Nanobody substitutions against an antibiotic biosynthesis monooxygenase

The surface covered by this nanobody combined a β-strand with neighbouring helices and loops, presenting a mix of charged and hydrophobic side chains. It belongs to an antibiotic biosynthesis monooxygenase from Tessaracoccus antarcticus. All structures and binding effects described here were computed, and none was measured.

Target sequence: MDHMGQRIMGVVTAHVAPEREEEFLAGIREILAGEKPDGFLRYEVLRGRDGLWLIHSVWRDREAMSALRAQGKTPAALMLLDRVGATHSHDLFTIEVST

Starting nanobody: QVQLVESGGGLVQAGGSLRLSCAASGRTFIIYTMGWFRQAPGKEREIVGAIASGSDRTYYADSVRGRVTISRDYAQNTVYLQMNSLKPEDTAVYYCAASNRSGPELLSRRGNYRYWGQGTQVTVSS

Computed backbone of the complex, before any changes:
Amino acid sequence: MDHMGQRIMGVVTAHVAPEREEEFLAGIREILAGEKPDGFLRYEVLRGRDGLWLIHSVWRDREAMSALRAQGKTPAALMLLDRVGATHSHDLFTIEVST
Amino acid sequence: QVQLVESGGGLVQAGGSLRLSCAASGRTFIIYTMGWFRQAPGKEREIVGAIASGSDRTYYADSVRGRVTISRDYAQNTVYLQMNSLKPEDTAVYYCAASNRSGPELLSRRGNYRYWGQGTQVTVSS
């Protein structure tokens, strides 16, 4: 194998109602204060305009990301989005270049 | 993109049970909300039920509530539709569908789903 698994970025694009944004941020801070799954590297949570939010998650490789769900664990950030009634989409990217 | 392949359809007597499977390949299964739809001859394709990607929150159409259960196996990249107490009215082609979107009103919406399987026939005899 010439390549080990490359780091993966999960990008969640979400729309959070203004009246739920404080609850959303409190939940994000709670998740970040807690224990992280094996292979999780970092989050970035970005506030945009008009209730737009981005959640970037970086993982060691695709296998680490998939293993969380194979263990029966539910991604905390996605549960939070459901709890605050946010519509969201999830996309995965391979990190090809970074500094 | 994800490819979806349904299996487990067939002929079953009224009152019987059947489990449909939908195998996903080509992409990471874990980001997808999964839905089951059905289409009887001459009718519109309709929601049967769905399971959200994150929370695994489920939705079931009123016409099947109490008789069907959706579950998923992340290790095998498969979603299941367990159908019990089958009726002739359940005769249809059953489709698995996937979306990378989720939200309170999106689980039941046909237009939310971007990827579709080829379907598996379920025929319920009286």
């Amino acid at each position: 194998m010439d390549h080990m698994g490359q780091r993966i970025m999960g990008v969640v694009t979400a729309h959070v109602a203004p009246e739920r944004e404080e609850e959303f941020l409190a939940g994000i801070r709670e998740i970040l204060a807690g224990e992280k799954p094996d292979g999780f590297l970092r989050y970035e949570v970005l506030r945009g305009r008009d209730g737009l939010w981005l959640i970037h998650s970086v993982w060691r490789d695709r296998e680490a990301m998939s293993a969380l769900r194979a263990q029966g664990k539910t991604p905390a950030a996605l549960m939070l989005l459901d709890r605050v009634g946010a519509t969201h989409s999830h996309d995965l990217f391979t990190i090809e270049v970074s500094t | 993109q994800v490819q979806l392949v349904e299996s487990g359809g067939g002929l079953v007597q009224a009152g019987g049970s059947l489990r449909l499977s939908c195998a996903a390949s080509g992409r990471t299964f874990i980001i997808y909300t999964m839905g089951w739809f059905r289409q009887a001859p001459g009718k519109e394709r309709e929601i049967v039920g769905a399971i959200a990607s994150g929370s695994d929150r489920t939705y079931y159409a009123d016409s099947v509530r109490g008789r069907v259960t959706i579950s998923r196996d992340y290790a095998q990249n498969t979603v299941y539709l367990q159908m019990n107490s089958l009726k002739p009215e359940d005769t249809a082609v059953y489709y698995c569908a996937a979306s990378n979107r989720s939200g309170p009103e999106l689980l039941s919406r046909r237009g939310n789903y971007r990827y579709w399987g080829q379907g598996t026939q379920v025929t319920v005899s009286s």

Numbering runs sequentially along each chain, without an antibody scheme. In the starting model, CDR3 lay along the target strand at His88 and His90, CDR2 reached target Arg69 and Asp82, and CDR1 touched target Met65, Arg69, His90 and Leu92. Each step modified the incumbent, meaning the best nanobody so far.

1. Ala52→Ser in CDR2 was paired with Asn100→Gly in CDR3. Ala52 had grazed target Asp82, while Asn100 had hydrogen-bonded to target Asp91 and, through both side chain and backbone, to the backbone of target His90. Predicted affinity decreased. Ser52 gained a hydrogen bond to Asp82, but Gly100 kept only the backbone pairing, and binder Asp56 lost its salt bridge to target Arg69. The missing asparagine bonds may have outweighed the gain, though neither substitution was tested alone.

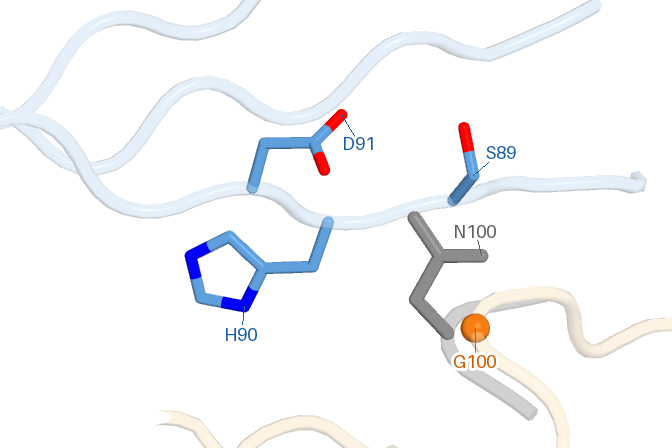
Asn100→Gly beside target Ser89, His90 and Asp91, with the old side chain gray, the new one orange and target residues blue. Only one of the repeated predictions is pictured each time, with dashes for its possible hydrogen bonds; the text goes by what most predictions agree on, which may be fewer bonds.

2. Ser102→Gly removed a CDR3 side chain that had rested against target His88, beside a hydrogen bond between their backbones. The substitution was predicted to be harmless, but no improvement, so the incumbent stayed. The backbone bond survived while the binder shifted and rearranged its CDR1 contacts, suggesting that the serine side chain was dispensable.

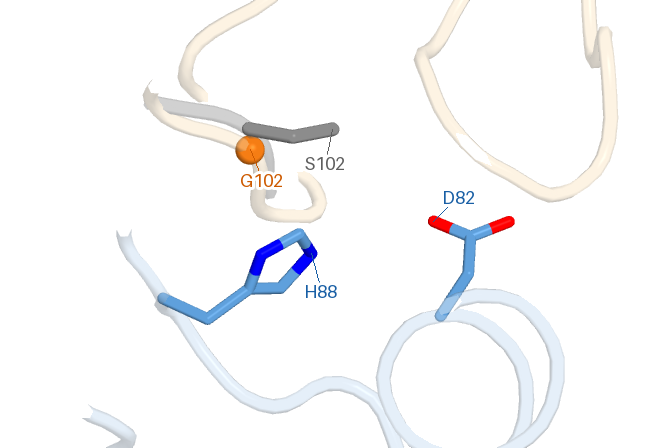
Ser102→Gly with target Asp82 and His88.

3. Asn100→Leu replaced the amide bonded to target His90 and Asp91 with a hydrocarbon of similar size. The predicted effect was negative. Only the backbone pairing with His90 remained. Leucine's side chain cannot form hydrogen bonds, so asparagine's polarity probably mattered here.

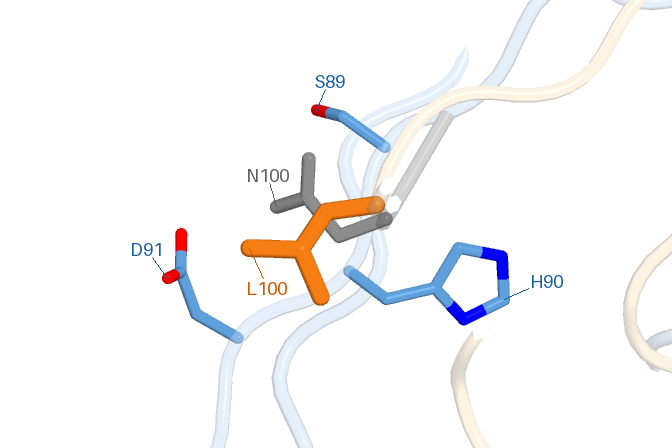
Asn100→Leu next to target Ser89, His90 and Asp91.

4. Thr28→Ile in CDR1 came with Ser55→Arg in CDR2. Thr28 had touched target Leu92, and Ser55 had hydrogen-bonded to target Asp82. This variant was expected to be a weaker binder. Ile28 only brushed Leu92, Arg55 found no lasting partner, and binder Asp56 and Tyr74 lost their polar links to target Arg69. Arginine may have been too long to use serine's acidic partner, but either substitution could have been responsible.

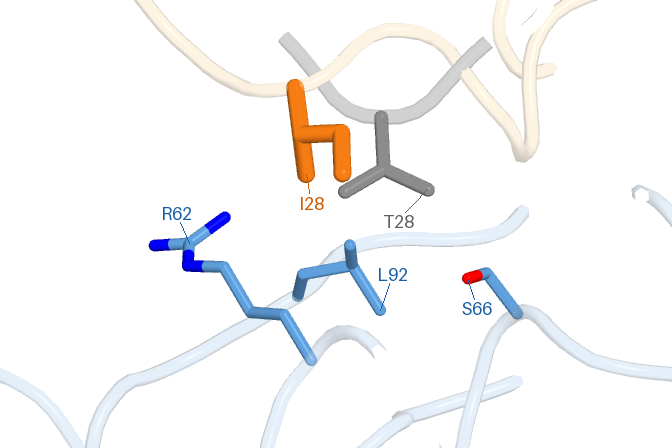
Thr28→Ile with target Arg62, Ser66 and Leu92.

5. Ala52→Leu enlarged a residue that had scarcely reached target Asp82. It was predicted to be harmful. Leucine made fuller contact with the aspartate, and may have shielded its charge from water without offering a hydrogen bond in return.

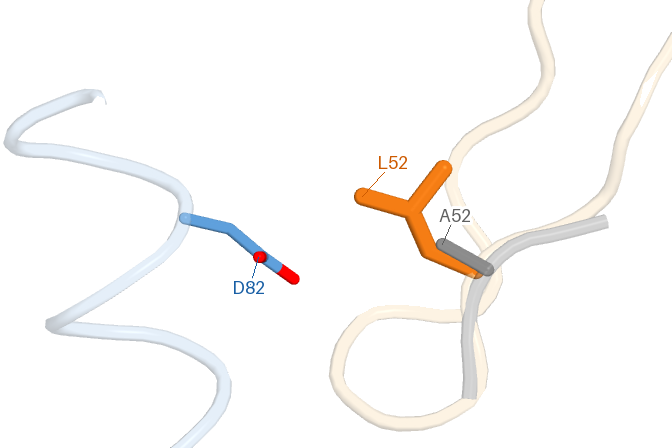
Ala52→Leu beside target Asp82.

6. Asn100→Glu put an acid in place of the amide that bonded to target His90 and Asp91. Predicted affinity fell, leaving the starting design as the incumbent. Again only the backbone pairing persisted. Polarity alone seemed insufficient: a charged glutamate side chain cannot donate hydrogen bonds, and Asp91 might also repel it.

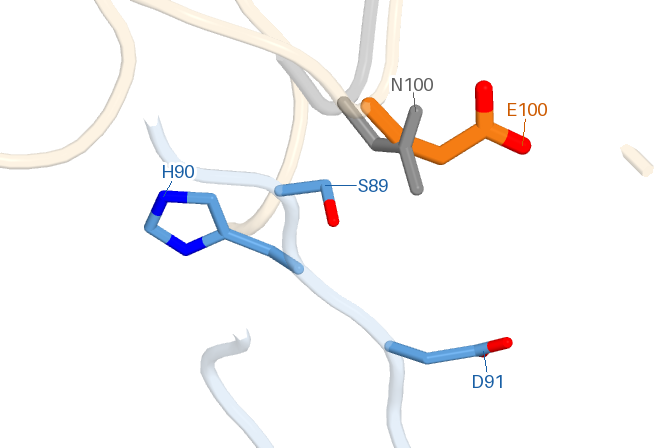
Asn100→Glu alongside target Ser89, His90 and Asp91.

7. Ile30→Phe in CDR1 was combined with Asp56→Gly in CDR2. Ile30 had lain against target Met65 and Arg69, and Asp56 had formed a salt bridge with that arginine. Predicted affinity increased, and both substitutions entered the incumbent. Phe30 kept isoleucine's contacts, reached target Ser66 and Leu92, and bonded to Arg69 through its backbone. Gly56 made no stable contact, and binder Tyr74 lost its hydrogen bond to Arg69. The ring's broader coverage plausibly paid for these losses, although the contributions of the two substitutions were not separated.

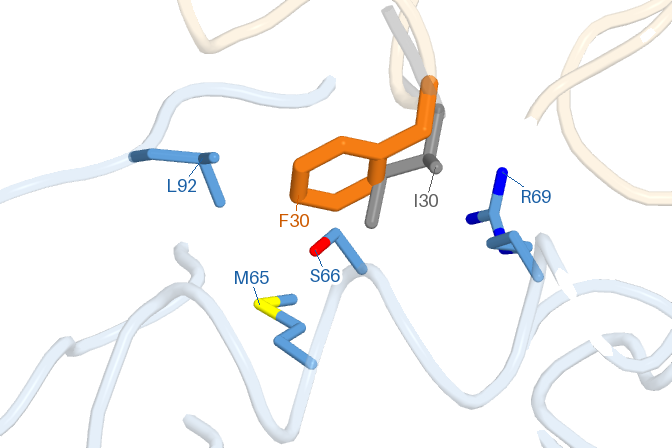
Ile30→Phe among target Met65, Ser66, Arg69 and Leu92.

8. Phe30→Asp exchanged the ring spanning target Met65, Ser66, Arg69 and Leu92 for a small acid. The predicted effect was negative. Asp30 formed a salt bridge with target Arg62 and a hydrogen bond with Ser66, but gave up Met65 and Leu92. The new polar bonds were apparently worth less than the hydrophobic contact.

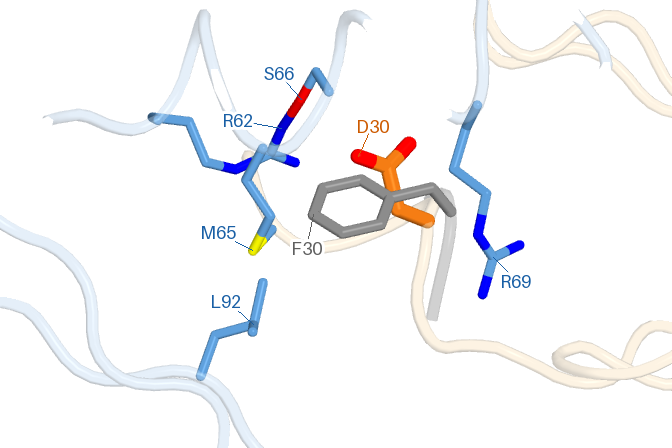
Phe30→Asp with target Arg62, Met65, Ser66, Arg69 and Leu92.

9. Gly54→Leu added a side chain where the CDR2 backbone hydrogen-bonded to target Thr74. Predicted affinity decreased sharply. That bond remained and leucine gained contact with target Leu78 and His90, so the contacts did not explain the drop. The loop may need a conformation that glycine adopts more easily.

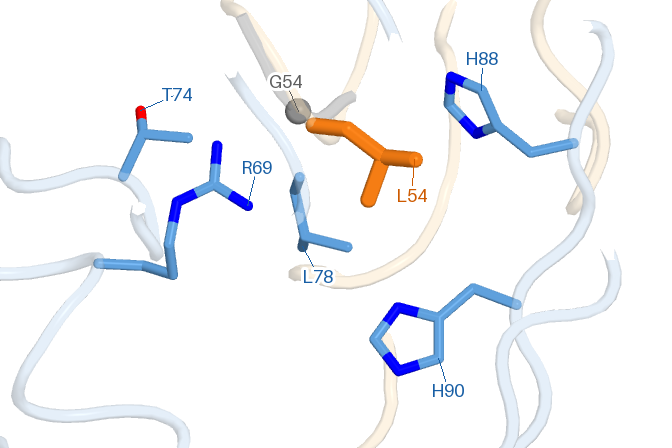
Gly54→Leu near target Arg69, Thr74, Leu78, His88 and His90.

10. Ser102→Tyr introduced an aromatic ring where serine had touched target His88 and paired with its backbone. A weaker binder was expected. Both interactions persisted, leaving no obvious cause. Since glycine had been tolerated earlier, bulk may have been the difficulty.

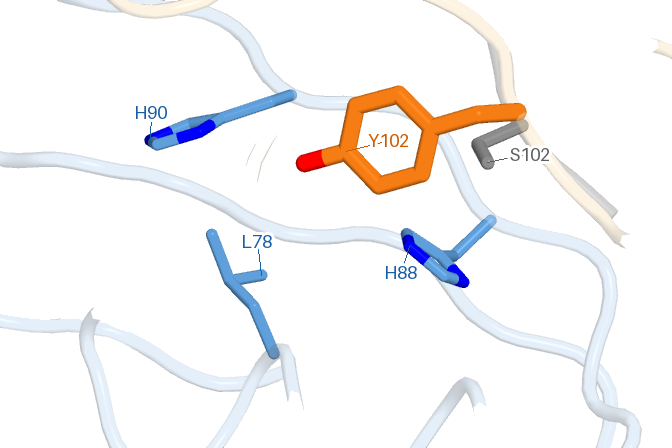
Ser102→Tyr with target Leu78, His88 and His90.

11. Ile31→Thr and Asn100→Tyr were made together. Ile31 in CDR1 had contacted target His90 and Leu92, while Asn100 had bonded to His90 and Asp91 on the same strand. The pair was predicted to be very harmful. The binder could not be placed reliably, so no new contacts could be assigned. Disturbing the hold of two loops on one strand may have been too much.

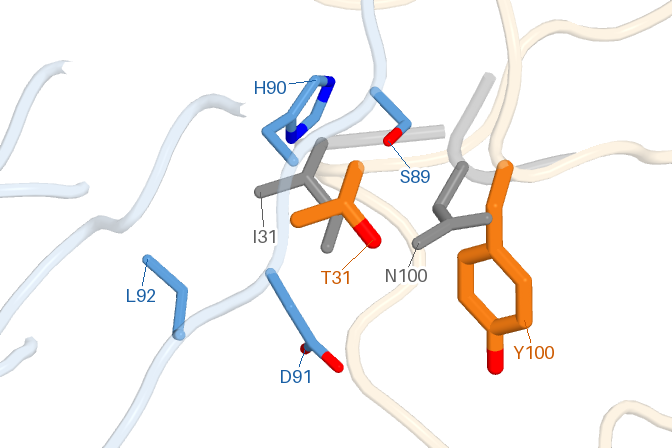
Asn100→Tyr and Ile31→Thr with target Ser89, His90, Asp91 and Leu92.

12. Pro104→Arg changed a CDR3 residue that had sat against target Gly85. The predicted effect was roughly neutral, and the incumbent kept its proline. Arg104 made a salt bridge to target Asp82 and a hydrogen bond to its backbone, while binder Ser55 lost its bond to the same aspartate. Gain and loss may have cancelled.

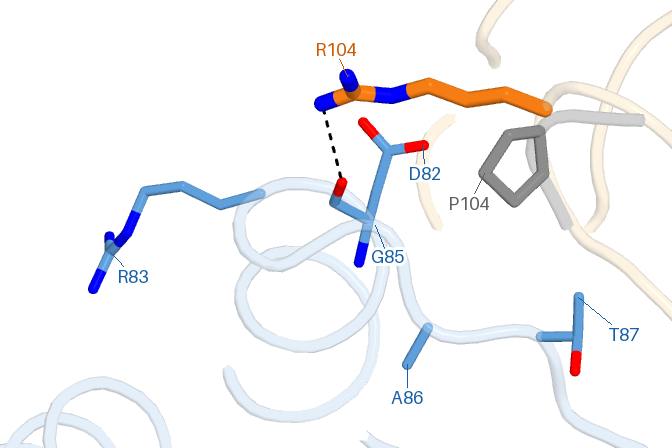
Pro104→Arg near target Asp82, Arg83, Gly85, Ala86 and Thr87.

13. Gly54→Trp placed the largest side chain on the residue whose backbone bonded to target Thr74. It was predicted to be harmful. Tryptophan touched target Arg69, Thr74, Pro75, Leu78 and His90 and added hydrogen bonds, while binder Phe30 lost its backbone bond to Arg69. As with leucine, extra contact seemed unable to make up for losing glycine's small size or flexibility.

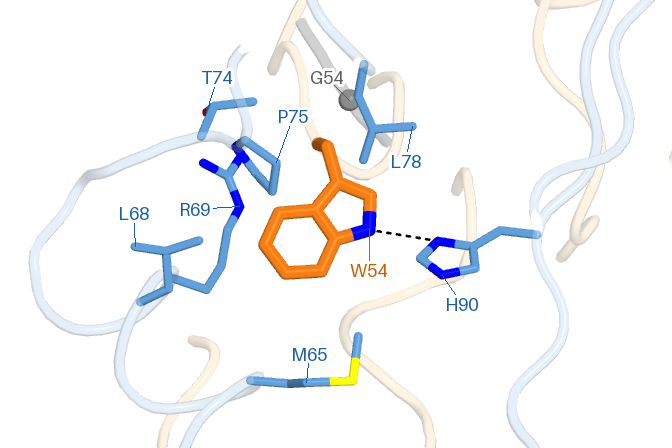
Gly54→Trp among target Arg69, Thr74, Pro75, Leu78 and His90.

14. Thr28→Ile was combined with Asn100→Phe, altering the contact with target Leu92 and the amide bonded to target His90 and Asp91. The result was expected to be a much weaker binder. Ile28 still touched Leu92, and Phe100 met target Ser89 but retained only the backbone bond to His90. Binder Arg27 and Phe30 lost contact with target Arg62 and Met65, respectively. Losing the amide fitted the earlier results, though Ile28 may have contributed.

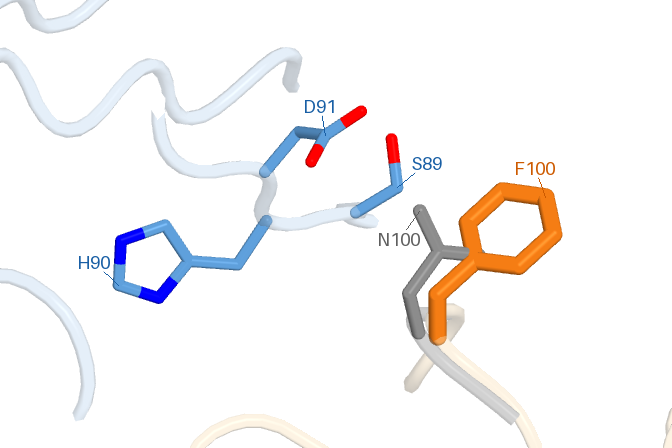
Asn100→Phe beside target Ser89, His90 and Asp91.

15. Arg27→Asn replaced a CDR1 arginine that had lain against target Arg62. The substitution was predicted to be helpful and joined the incumbent. Asn27 hydrogen-bonded to Arg62, and the binder shifted: its Phe29 took up target Met65 and Leu92, its Thr28 backbone bonded to target Arg69, and its Phe30 released Met65, Ser66 and the bond to Arg69. Trading repulsion between positive charges for a hydrogen bond was the likely benefit, perhaps aided by the rearrangement.

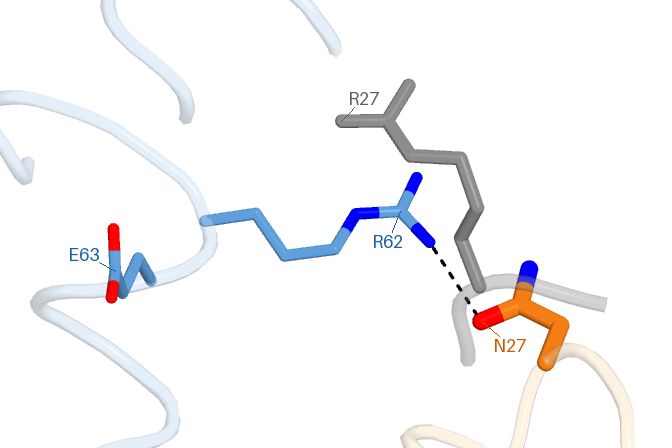
Arg27→Asn with target Arg62 and Glu63.

16. Arg101→Tyr changed the CDR3 residue resting on target Ser89. The predicted effect was strongly negative, and the incumbent stood. No trustworthy bound arrangement emerged, so the cause remained uncertain. A rigid ring here might have disrupted the backbone pairing on either side.

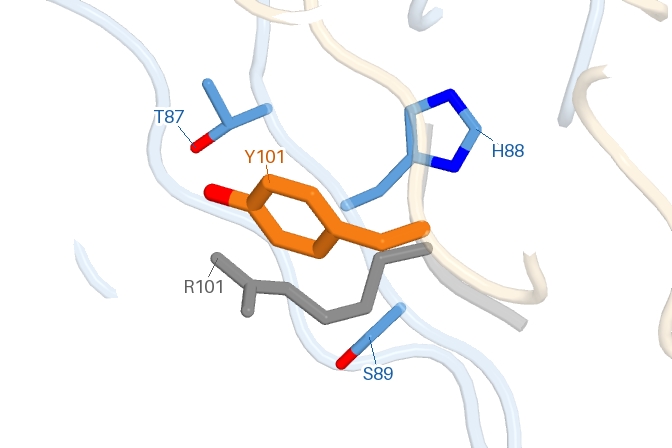
Arg101→Tyr alongside target Thr87, His88 and Ser89.

The best design came from step 15 and carried Arg27→Asn, Ile30→Phe and Asp56→Gly. It was expected to be a far stronger binder than the starting nanobody, and its interface was modelled with confidence.

Final nanobody: QVQLVESGGGLVQAGGSLRLSCAASGNTFFIYTMGWFRQAPGKEREIVGAIASGSGRTYYADSVRGRVTISRDYAQNTVYLQMNSLKPEDTAVYYCAASNRSGPELLSRRGNYRYWGQGTQVTVSS

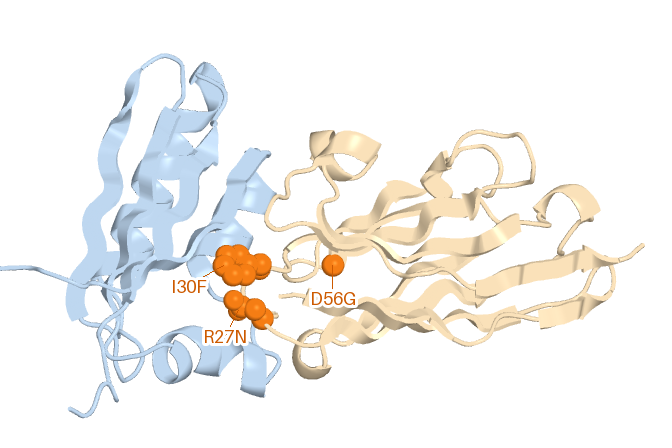
The final complex, with the target pale blue, the binder pale orange and side chains that differ from the start as orange spheres.

Against this target, the predictions favored a CDR3 whose backbone paired with target His88 and His90, with asparagine at binder position 100, arginine at 101 and a small residue at 102. In CDR2 they favored keeping Ala52 and Gly54, with Ser55 and Arg57 engaging target Asp82. CDR1 did best with a neutral hydrogen-bonding residue at 27, facing target Arg62, and with aromatic rings at 29 and 30, which between them covered target Met65, Asp91 and Leu92. The predictions argued against a positive charge at binder position 27, an acid at 30, bulk at 52, 54 or 102, and replacing Asn100, even where a substitution added contacts.